# Mutating a helical minibinder against RecX

The target was the regulatory protein RecX from Candidatus Shapirobacteria, possibly a single domain of it: MVTKLVNERTDPQLWLDKAYRFLSYRPRSQHEISTYLQRKQASPQIIASVMAKLKRQKLLDDQEFIVWWVDQRARFRPRGKRALRFELRQKGVSGPSVETVLAGLDELKLAKKALKNHARSYRQAGRFLVQRGFGWSVIRPVLEEIFPKG

The starting design was a 68-residue minibinder: MEIFELSFRRRFGKHVLKLMEPLLERIAEIASNGDGDNDREEELDKLAKRVEKSFKDYDKRDREEEEE

Co-folded model of the target and the binder:
């Protein structure tokens, strides 16, 4: 009788297995893991236990998550700092640790990479870069370089 | 760009290795128990294989859209 109850809602190992599955797709922030467990209705005590175990295993590291997120965006879907800051805030990370990573980005180079062969006019390129989260202080120099008929 | 690429691979590889260790230990523990939590063992084995596939997929192609 007791074995079945332990294996359902109060067994920290079952919840830890769920967290491992969630992590199997990509690194996650601490906020993402805790929110995931809350949505699965884990108790606060279970969540604390799982988070502590994952931290000891070095599977929770928000600094490494921020760097990973920014790296994969720059590689596959270049975005401006404003969009990246917003995305990371939605993942529960913000403040100096995010700003330190963003400060290492060359936004002009990212904006040029994002454009590639996607735009044929000044207006089309400008709108595209706005949609990708670049600010006009970055967009204007890029557009003037590519479309110099000012 | 090459430095960014190398750093990305090292970080994701470290993530995969850290995840594989507890999963493999968990599977071995269930198997040595002999008490047949076969559904759990099979699920954990599938998860370990998915993590390995995720590493290969990340090494070769773009996957970030589907991980939200």
């Amino acid at each position: 009788m007791v074995t079945k109850l332990v294996n359902e809602r109060t067994d920290p190992q079952l919840w830890l297995d769920k967290a491992y599955r969630f992590l199997s797709y990509r690194p996650r922030s601490q906020h993402e893991i805790s929110t995931y467990l809350q949505r699965k209705q884990a108790s606060p005590q279970i969540i604390a236990s799982v988070m502590a175990k994952l931290k000891r295993q070095k599977l929770l590291d928000d600094q490494e998550f921020i760097v990973w997120w920014v790296d994969q965006r720059a590689r596959f879907r270049p975005r401006g700092k404003r969009a990246l800051r917003f995305e990371l805030r939605q993942k529960g990370v913000s403040g100096p640790s995010v700003e330190t990573v963003l400060a290492g980005l060359d936004e002009l180079k990212l904006a040029k990479k994002a454009l590639k062969n996607h735009a044929r006019s000044y207006r089309q390129a400008g709108r595209f870069l706005v949609q990708r989260g670049f600010g006009w202080s970055v967009i204007r120099p890029v557009l003037e370089e590519i479309f110099p008929k000012g | 760009m090459e430095i960014f690429e190398l750093s990305f691979r090292r970080r994701f590889g470290k993530h995969v290795l850290k995840l594989m260790e507890p999963l493999l230990e968990r599977i071995a523990e269930i198997a040595s128990n002999g008490d047949g939590d076969n559904d759990r063992e099979e699920e954990l084995d599938k998860l370990a294989k998915r993590v390995e596939k995720s590493f290969k997929d990340y090494d070769k192609r773009d996957r970030e859209e589907e991980e939200e």

The target site was mostly helical, combining aromatic residues (Tyr20, Tyr25, Trp68, Phe76) with charged ones (Asp17, Arg21, Glu64, Asp71, Arg75). All structures and effects on binding described here were computed, not measured. Each step mutated the reference, the best design so far. The starting design, which had no reliable pose, was the first reference.

## Step 1: M1F, K14R, E65S

M1F at the binder's N-terminus, K14R in helix 1 and E65S in helix 2 were predicted to be tolerated, leaving the reference in place. Neither design docked convincingly, so no contacts could be compared.

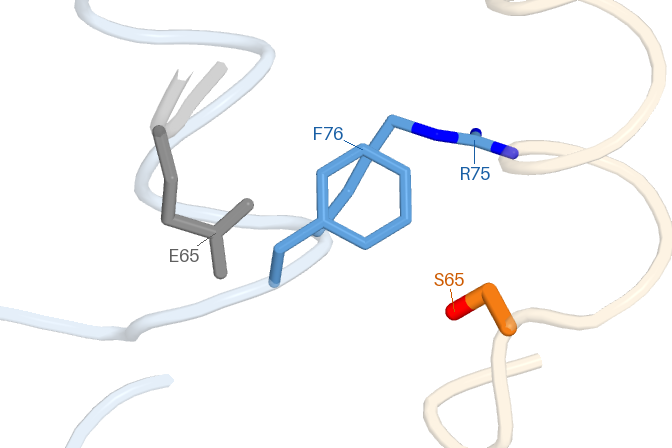
E65S near target Arg75 and Phe76, with the old side chain gray, the new one orange and target residues blue. The close-ups each come from a single predicted structure, whose polar contacts are dashed; the text follows the consensus of the predictions, so the two can differ.

## Step 2: K18H, D62E

K18H in helix 1 and D62E in helix 2 gave a poorer predicted binder. One weakened a positive charge and the other lengthened an acid, but without a trustworthy pose the cause stayed unknown.

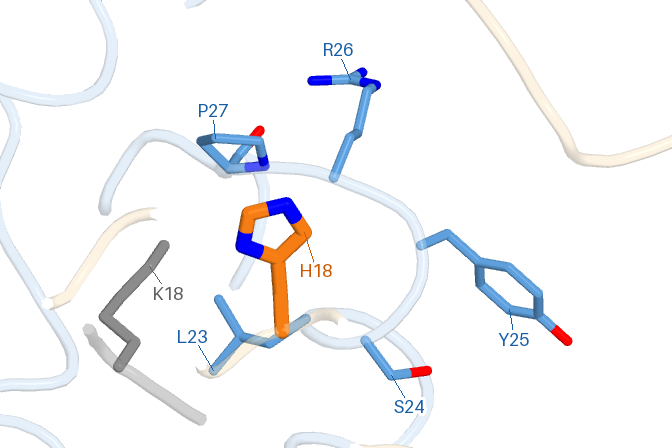
K18H with target Leu23 through Pro27.

## Step 3: K18P, D62Y

At the same positions, K18P and D62Y came out behind in the prediction. Proline can disrupt a helix, although the placement remained too uncertain to test that explanation.

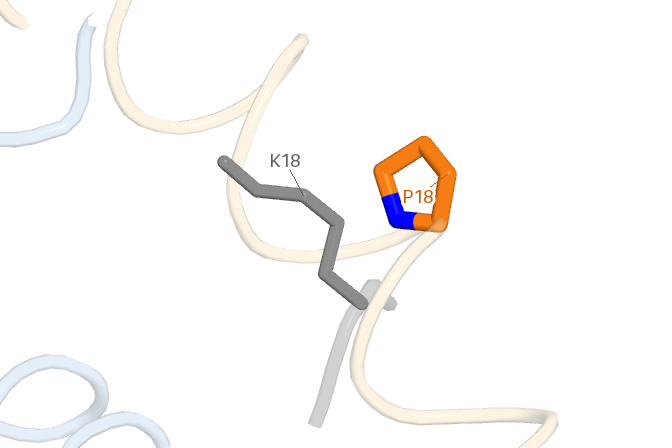
K18P, with no target residue close enough to draw.

## Step 4: F8K, L19A, E68K

F8K and L19A in helix 1, with E68K at the C-terminus, were expected to reduce affinity. Helix 1 gave up hydrophobic bulk, but again no dependable interface emerged to explain the result.

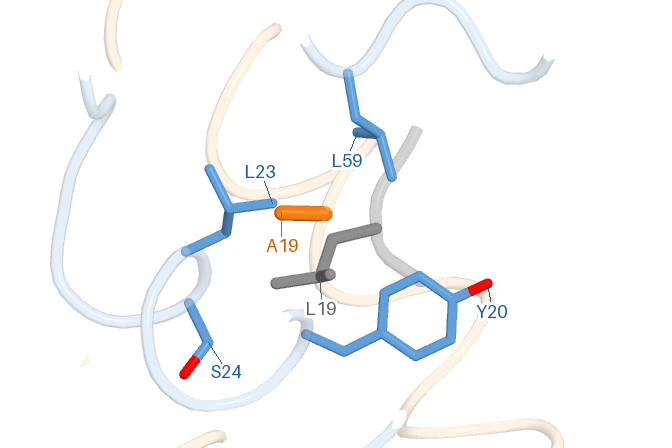
L19A with target Tyr20, Leu23, Ser24 and Leu59.

## Step 5: L47I, R50Q

L47I and R50Q, both in helix 2, were predicted to stabilize the complex greatly, and this design became the reference. A well-defined pose appeared, with binder Ile47 against target Tyr20 and Arg21, and binder Gln50 against target Ser24 and Tyr25.

Removing an arginine may have eased repulsion from a target surface bearing Arg21 and Arg26, while the branched isoleucine may have fitted better. Neither mutation was tried alone.

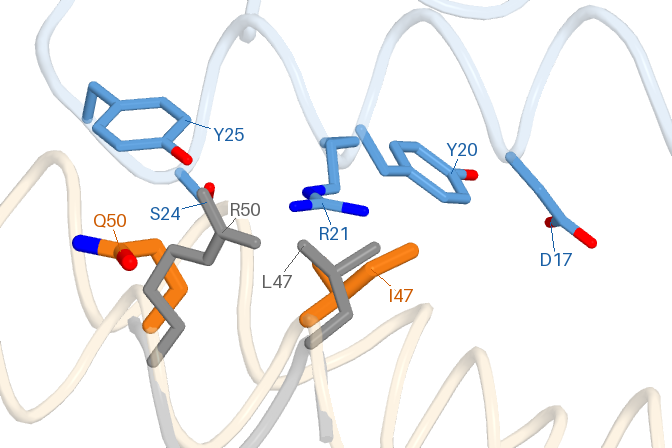
R50Q and L47I with target Tyr20, Arg21, Ser24 and Tyr25.

## Step 6: Q50I, D62P

Q50I and D62P in helix 2 were predicted to be very damaging. The pose shifted, and binder residue 50 moved from target Ser24 and Tyr25 to Tyr20 and Arg21. Binder Pro62 touched target Trp68, Gln72 and Phe76, but lacked the aspartate's salt bridge to Arg75. New salt bridges elsewhere evidently did not compensate, and binder Ile3 lost its packing.

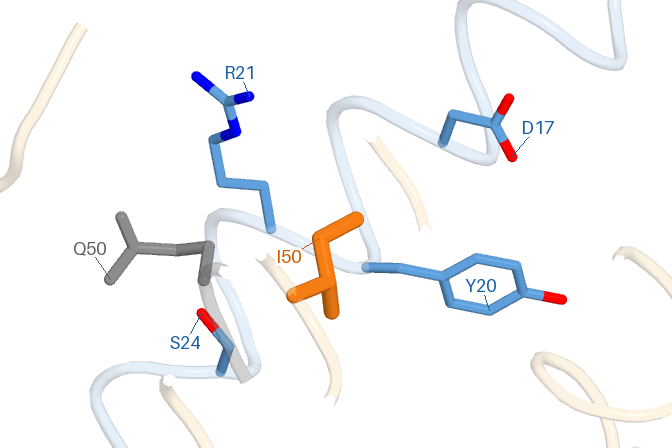
Q50I with target Asp17, Tyr20, Arg21 and Ser24.

## Step 7: F8L, L44Y

F8L in helix 1 and L44Y in helix 2 made a much poorer predicted binder. Binder Leu8 kept the phenylalanine's contacts with target Trp68, Gln72, Arg75 and Phe76. Binder Tyr44 still lay against target Asp17 and added hydrogen bonds to it and Gln13. Binder Ile3 and Phe4 lost some packing, but the local contacts did not explain so large a drop.

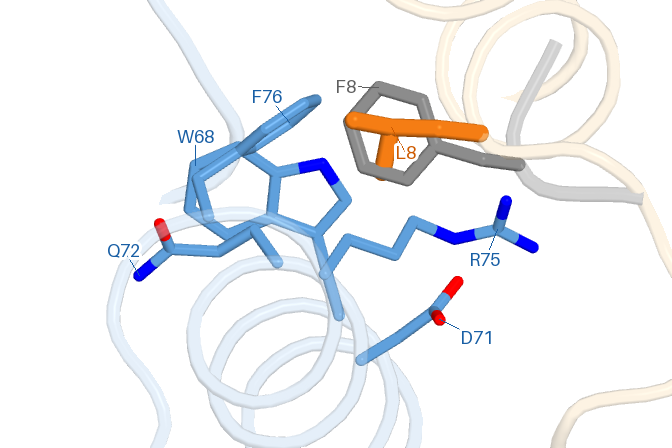
F8L with target Trp68, Gln72, Arg75 and Phe76.

## Step 8: F12Y, S54K, D62G

F12Y in helix 1, with S54K and D62G in helix 2, was predicted to destabilize the complex severely. No reliable pose remained. Binder Phe12 had rested on target Arg26, Pro27 and Trp68, while binder Ser54 had hydrogen-bonded to the target's Ser24 backbone. An added hydroxyl or a long lysine may have crowded these spots, and glycine could not bridge to target Arg75.

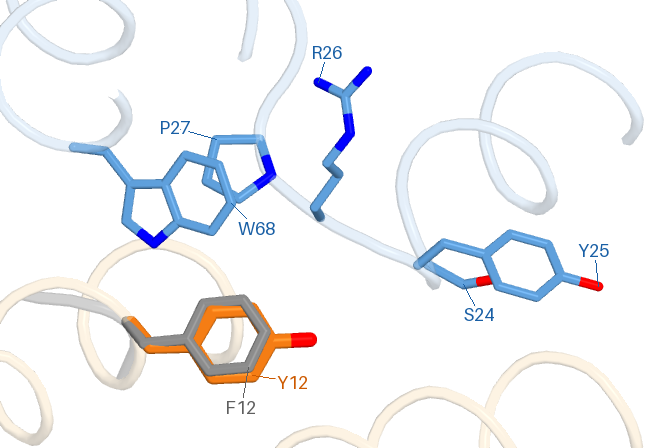
F12Y with target Arg26, Pro27 and Trp68.

## Step 9: D35Y, E43K, I47L

D35Y in the connecting loop, with E43K and I47L in helix 2, came out far behind in the prediction. Binder residue 35 made no lasting contact in either form, and Leu47 met the same target residues as isoleucine. Reversing the charge of binder Glu43 removed its salt bridge to target Arg21, a plausible cause, though binder Ile3 also lost its packing.

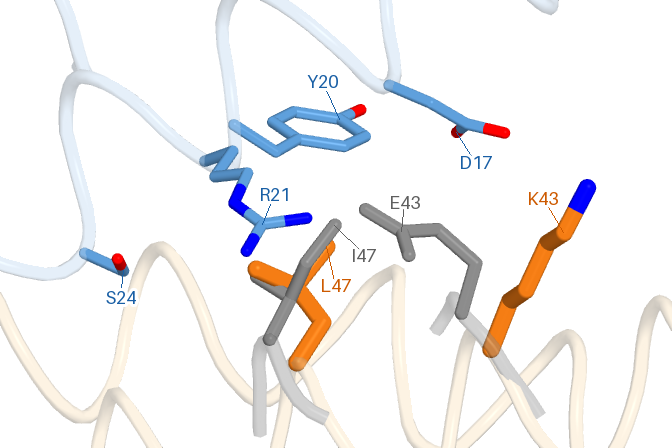
I47L and E43K with target Asp17, Tyr20 and Arg21.

## Step 10: F8M, I47W

F8M and I47W were expected to reduce affinity sharply. The pose became uncertain. Methionine replaced the binder ring lying against target Trp68 and Phe76, and tryptophan may have been too bulky for the space beside target Tyr20 and Arg21.

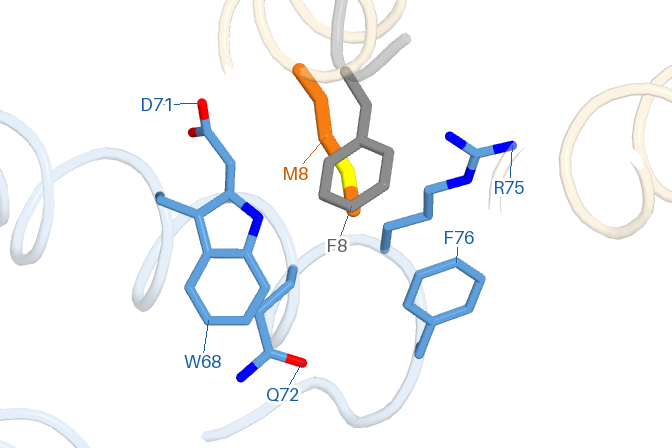
F8M with target Trp68, Gln72, Arg75 and Phe76.

## Step 11: I3T, H15V

The prediction put I3T, near the N-terminus, and H15V, in helix 1, far behind. The variant had no settled placement. Binder Ile3 had touched target Val67, Thr100 and Val101, and threonine was less hydrophobic. Binder His15 had packed against target Leu23, Arg26 and Pro27 and hydrogen-bonded to the Leu23 backbone, which a valine side chain could not do.

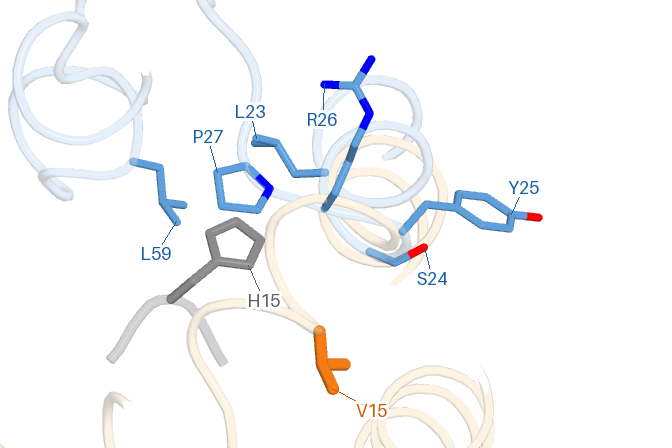
H15V with target Leu23, Arg26 and Pro27.

## Step 12: F4N, R26K, S54R

F4N near the N-terminus, R26K in helix 1 and S54R in helix 2 were predicted to be highly damaging. Docking was no longer reliable. Binder Phe4 had covered target Val70, Asp71, Val101 and Leu105, a largely hydrophobic patch ill suited to asparagine. Binder Arg26 had touched target Gln13, and a long cation again displaced the small, hydrogen-bonding Ser54.

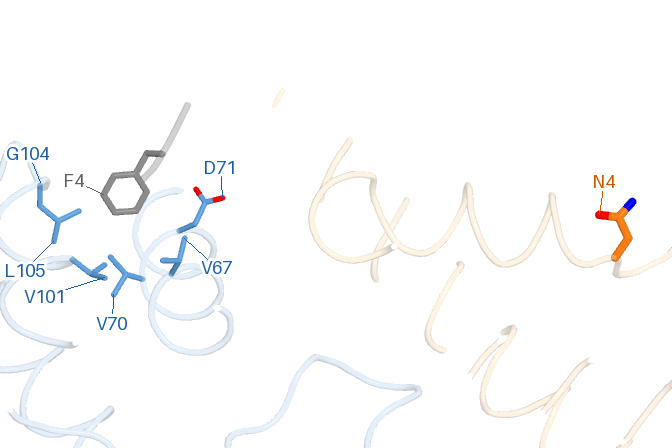
F4N with target Val70, Asp71, Val101 and Leu105.

## Step 13: K14Q, R26K

K14Q and R26K in helix 1 gave a far poorer predicted binder. The defined pose disappeared, although binder Lys14 had only grazed target Glu64 and binder Arg26 had simply leaned on target Gln13. Such modest contacts did not account for the loss.

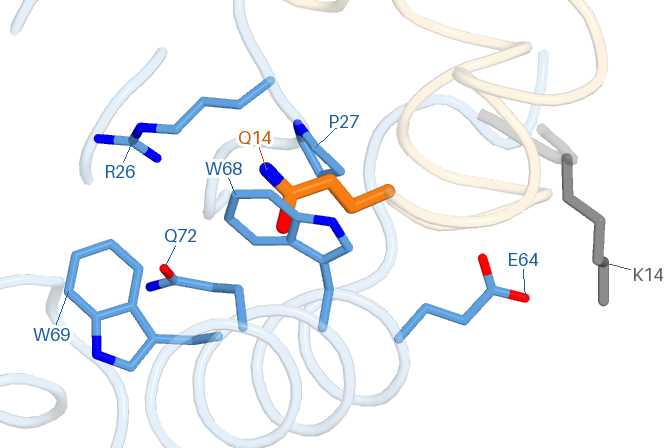
K14Q with target Glu64, Trp68 and Gln72.

## Step 14: R11Y, R26L

Also in helix 1, R11Y and R26L were predicted to destabilize the complex strongly. No credible pose survived. Binder Arg11 had lain along target Val67 and Trp68 and formed a salt bridge with Asp71, which tyrosine could not reproduce. Leucine also removed the charge from binder position 26, near target Gln13.

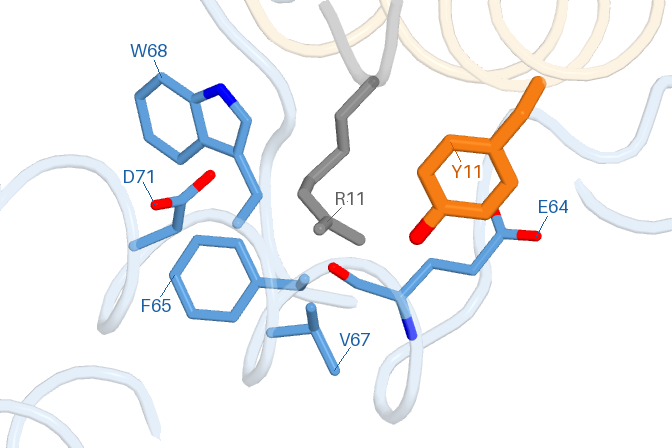
R11Y with target Val67, Trp68 and Asp71.

## Step 15: E43D, Y58R

E43D and Y58R in helix 2 were expected to reduce affinity greatly. The binder lost its clear placement. Aspartate may have been too short to reach target Arg21, and arginine put a charge where binder Tyr58 had nestled against the target's Trp68 and Phe76 rings.

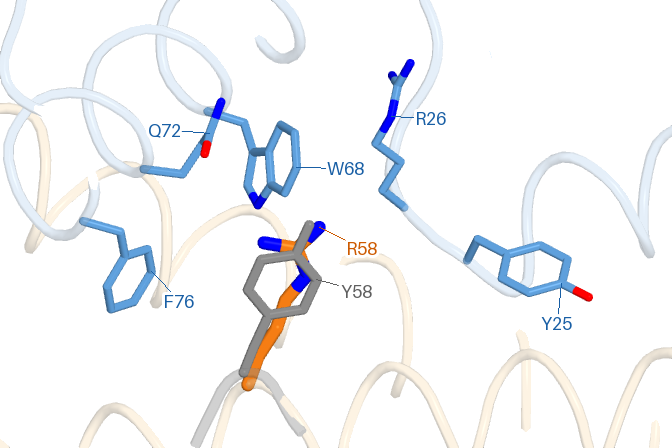
Y58R with target Tyr25, Trp68 and Phe76.

## Step 16: F8S, K18R, R40E

F8S and K18R in helix 1, with R40E in helix 2, were expected to enhance affinity, and the variant became the reference. Binder Ser8 touched only target Asp71, giving up the phenylalanine's broader packing. Binder Arg18 preserved the lysine's contacts, including a hydrogen bond to the target's Lys58 backbone and a salt bridge to Glu64. Binder Glu40 stayed against target Leu14 and Asp17, but exchanged a salt bridge with Asp17 for a like-charge approach.

Those contacts did not explain the gain. However, binder Asp62 gained a backbone hydrogen bond to target Arg75, and binder Glu65 now packed against that arginine. Serine may have made room for helix 2 there in a way that leucine and methionine had not, though no mutation was isolated.

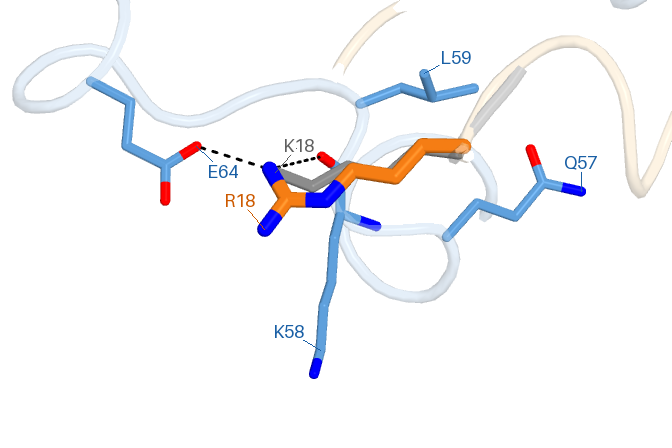
K18R with target Gln57, Lys58, Leu59 and Glu64.

## Step 17: G13A, R26K

G13A and R26K in helix 1 came out far behind in the prediction. The pose was again uncertain, although binder Gly13 had made no persistent target contact. Every variant replacing binder Arg26 had lost its pose, suggesting a role beyond touching target Gln13, but each carried other mutations.

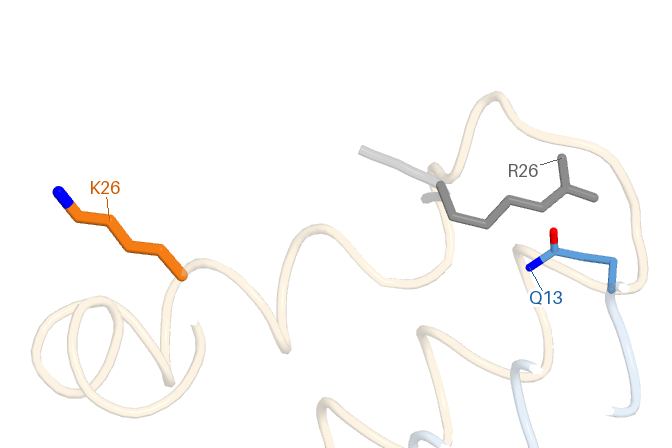
R26K with target Gln13.

## Step 18: R26K, R61K

R26K and, in helix 2, R61K were predicted to be severely damaging. Both kept their charge, yet no reliable pose remained. Binder Arg61 had rested on target Phe76, and its flat guanidinium group may have suited that ring better than lysine's amine.

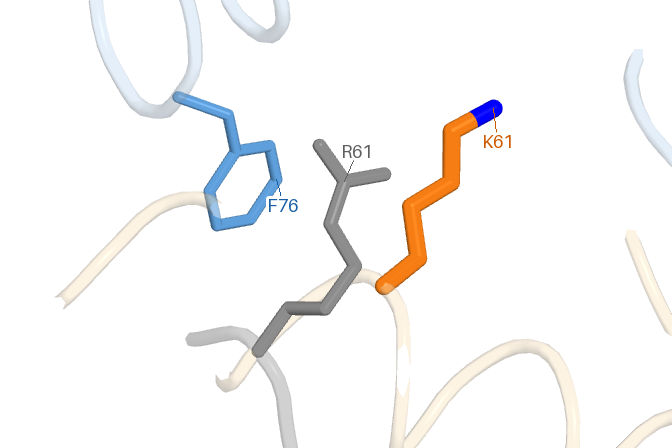
R61K with target Phe76.

## What the predictions favored on RecX

The best design came from step 16, carried F8S, K18R, R40E, L47I and R50Q, and was a far better predicted binder than the start: MEIFELSSRRRFGKHVLRLMEPLLERIAEIASNGDGDNDEEEELDKIAKQVEKSFKDYDKRDREEEEE

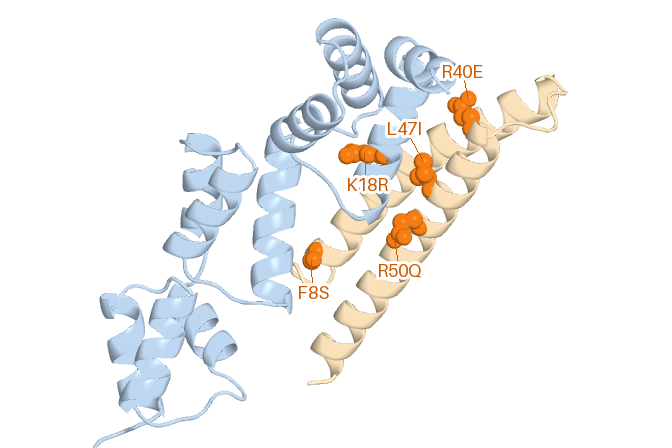
The whole complex, with the target pale blue, the binder pale orange and side chains differing from the start as orange spheres.

Since mutations always came in groups, preferences at single positions remained inferences. On binder helix 1, the predictions favored cations at 11 and 18, facing target Asp71 and Glu64, and arginine at 26. They also favored Phe12 against target Pro27 and Trp68, a hydrogen-bonding His15 at the target's Leu23 backbone, and hydrophobic Leu19 against target Tyr20 and Leu23. Position 8 did not need a ring.

On helix 2, they favored a medium-sized hydrophobe at 47, neutral glutamine at 50 and a small hydrogen-bonding residue at 54, along the target's stretch from Tyr20 to Tyr25. Binder Glu43 and Asp62 supplied acids for target Arg21 and Arg75, while binder Tyr58 and Arg61 offered flat groups to target Phe76.

The predictions argued against added bulk at binder positions 47 and 54, positive charge at 43, 50 and 58, loss of the acid at 62, and treating lysine as an equivalent of Arg26.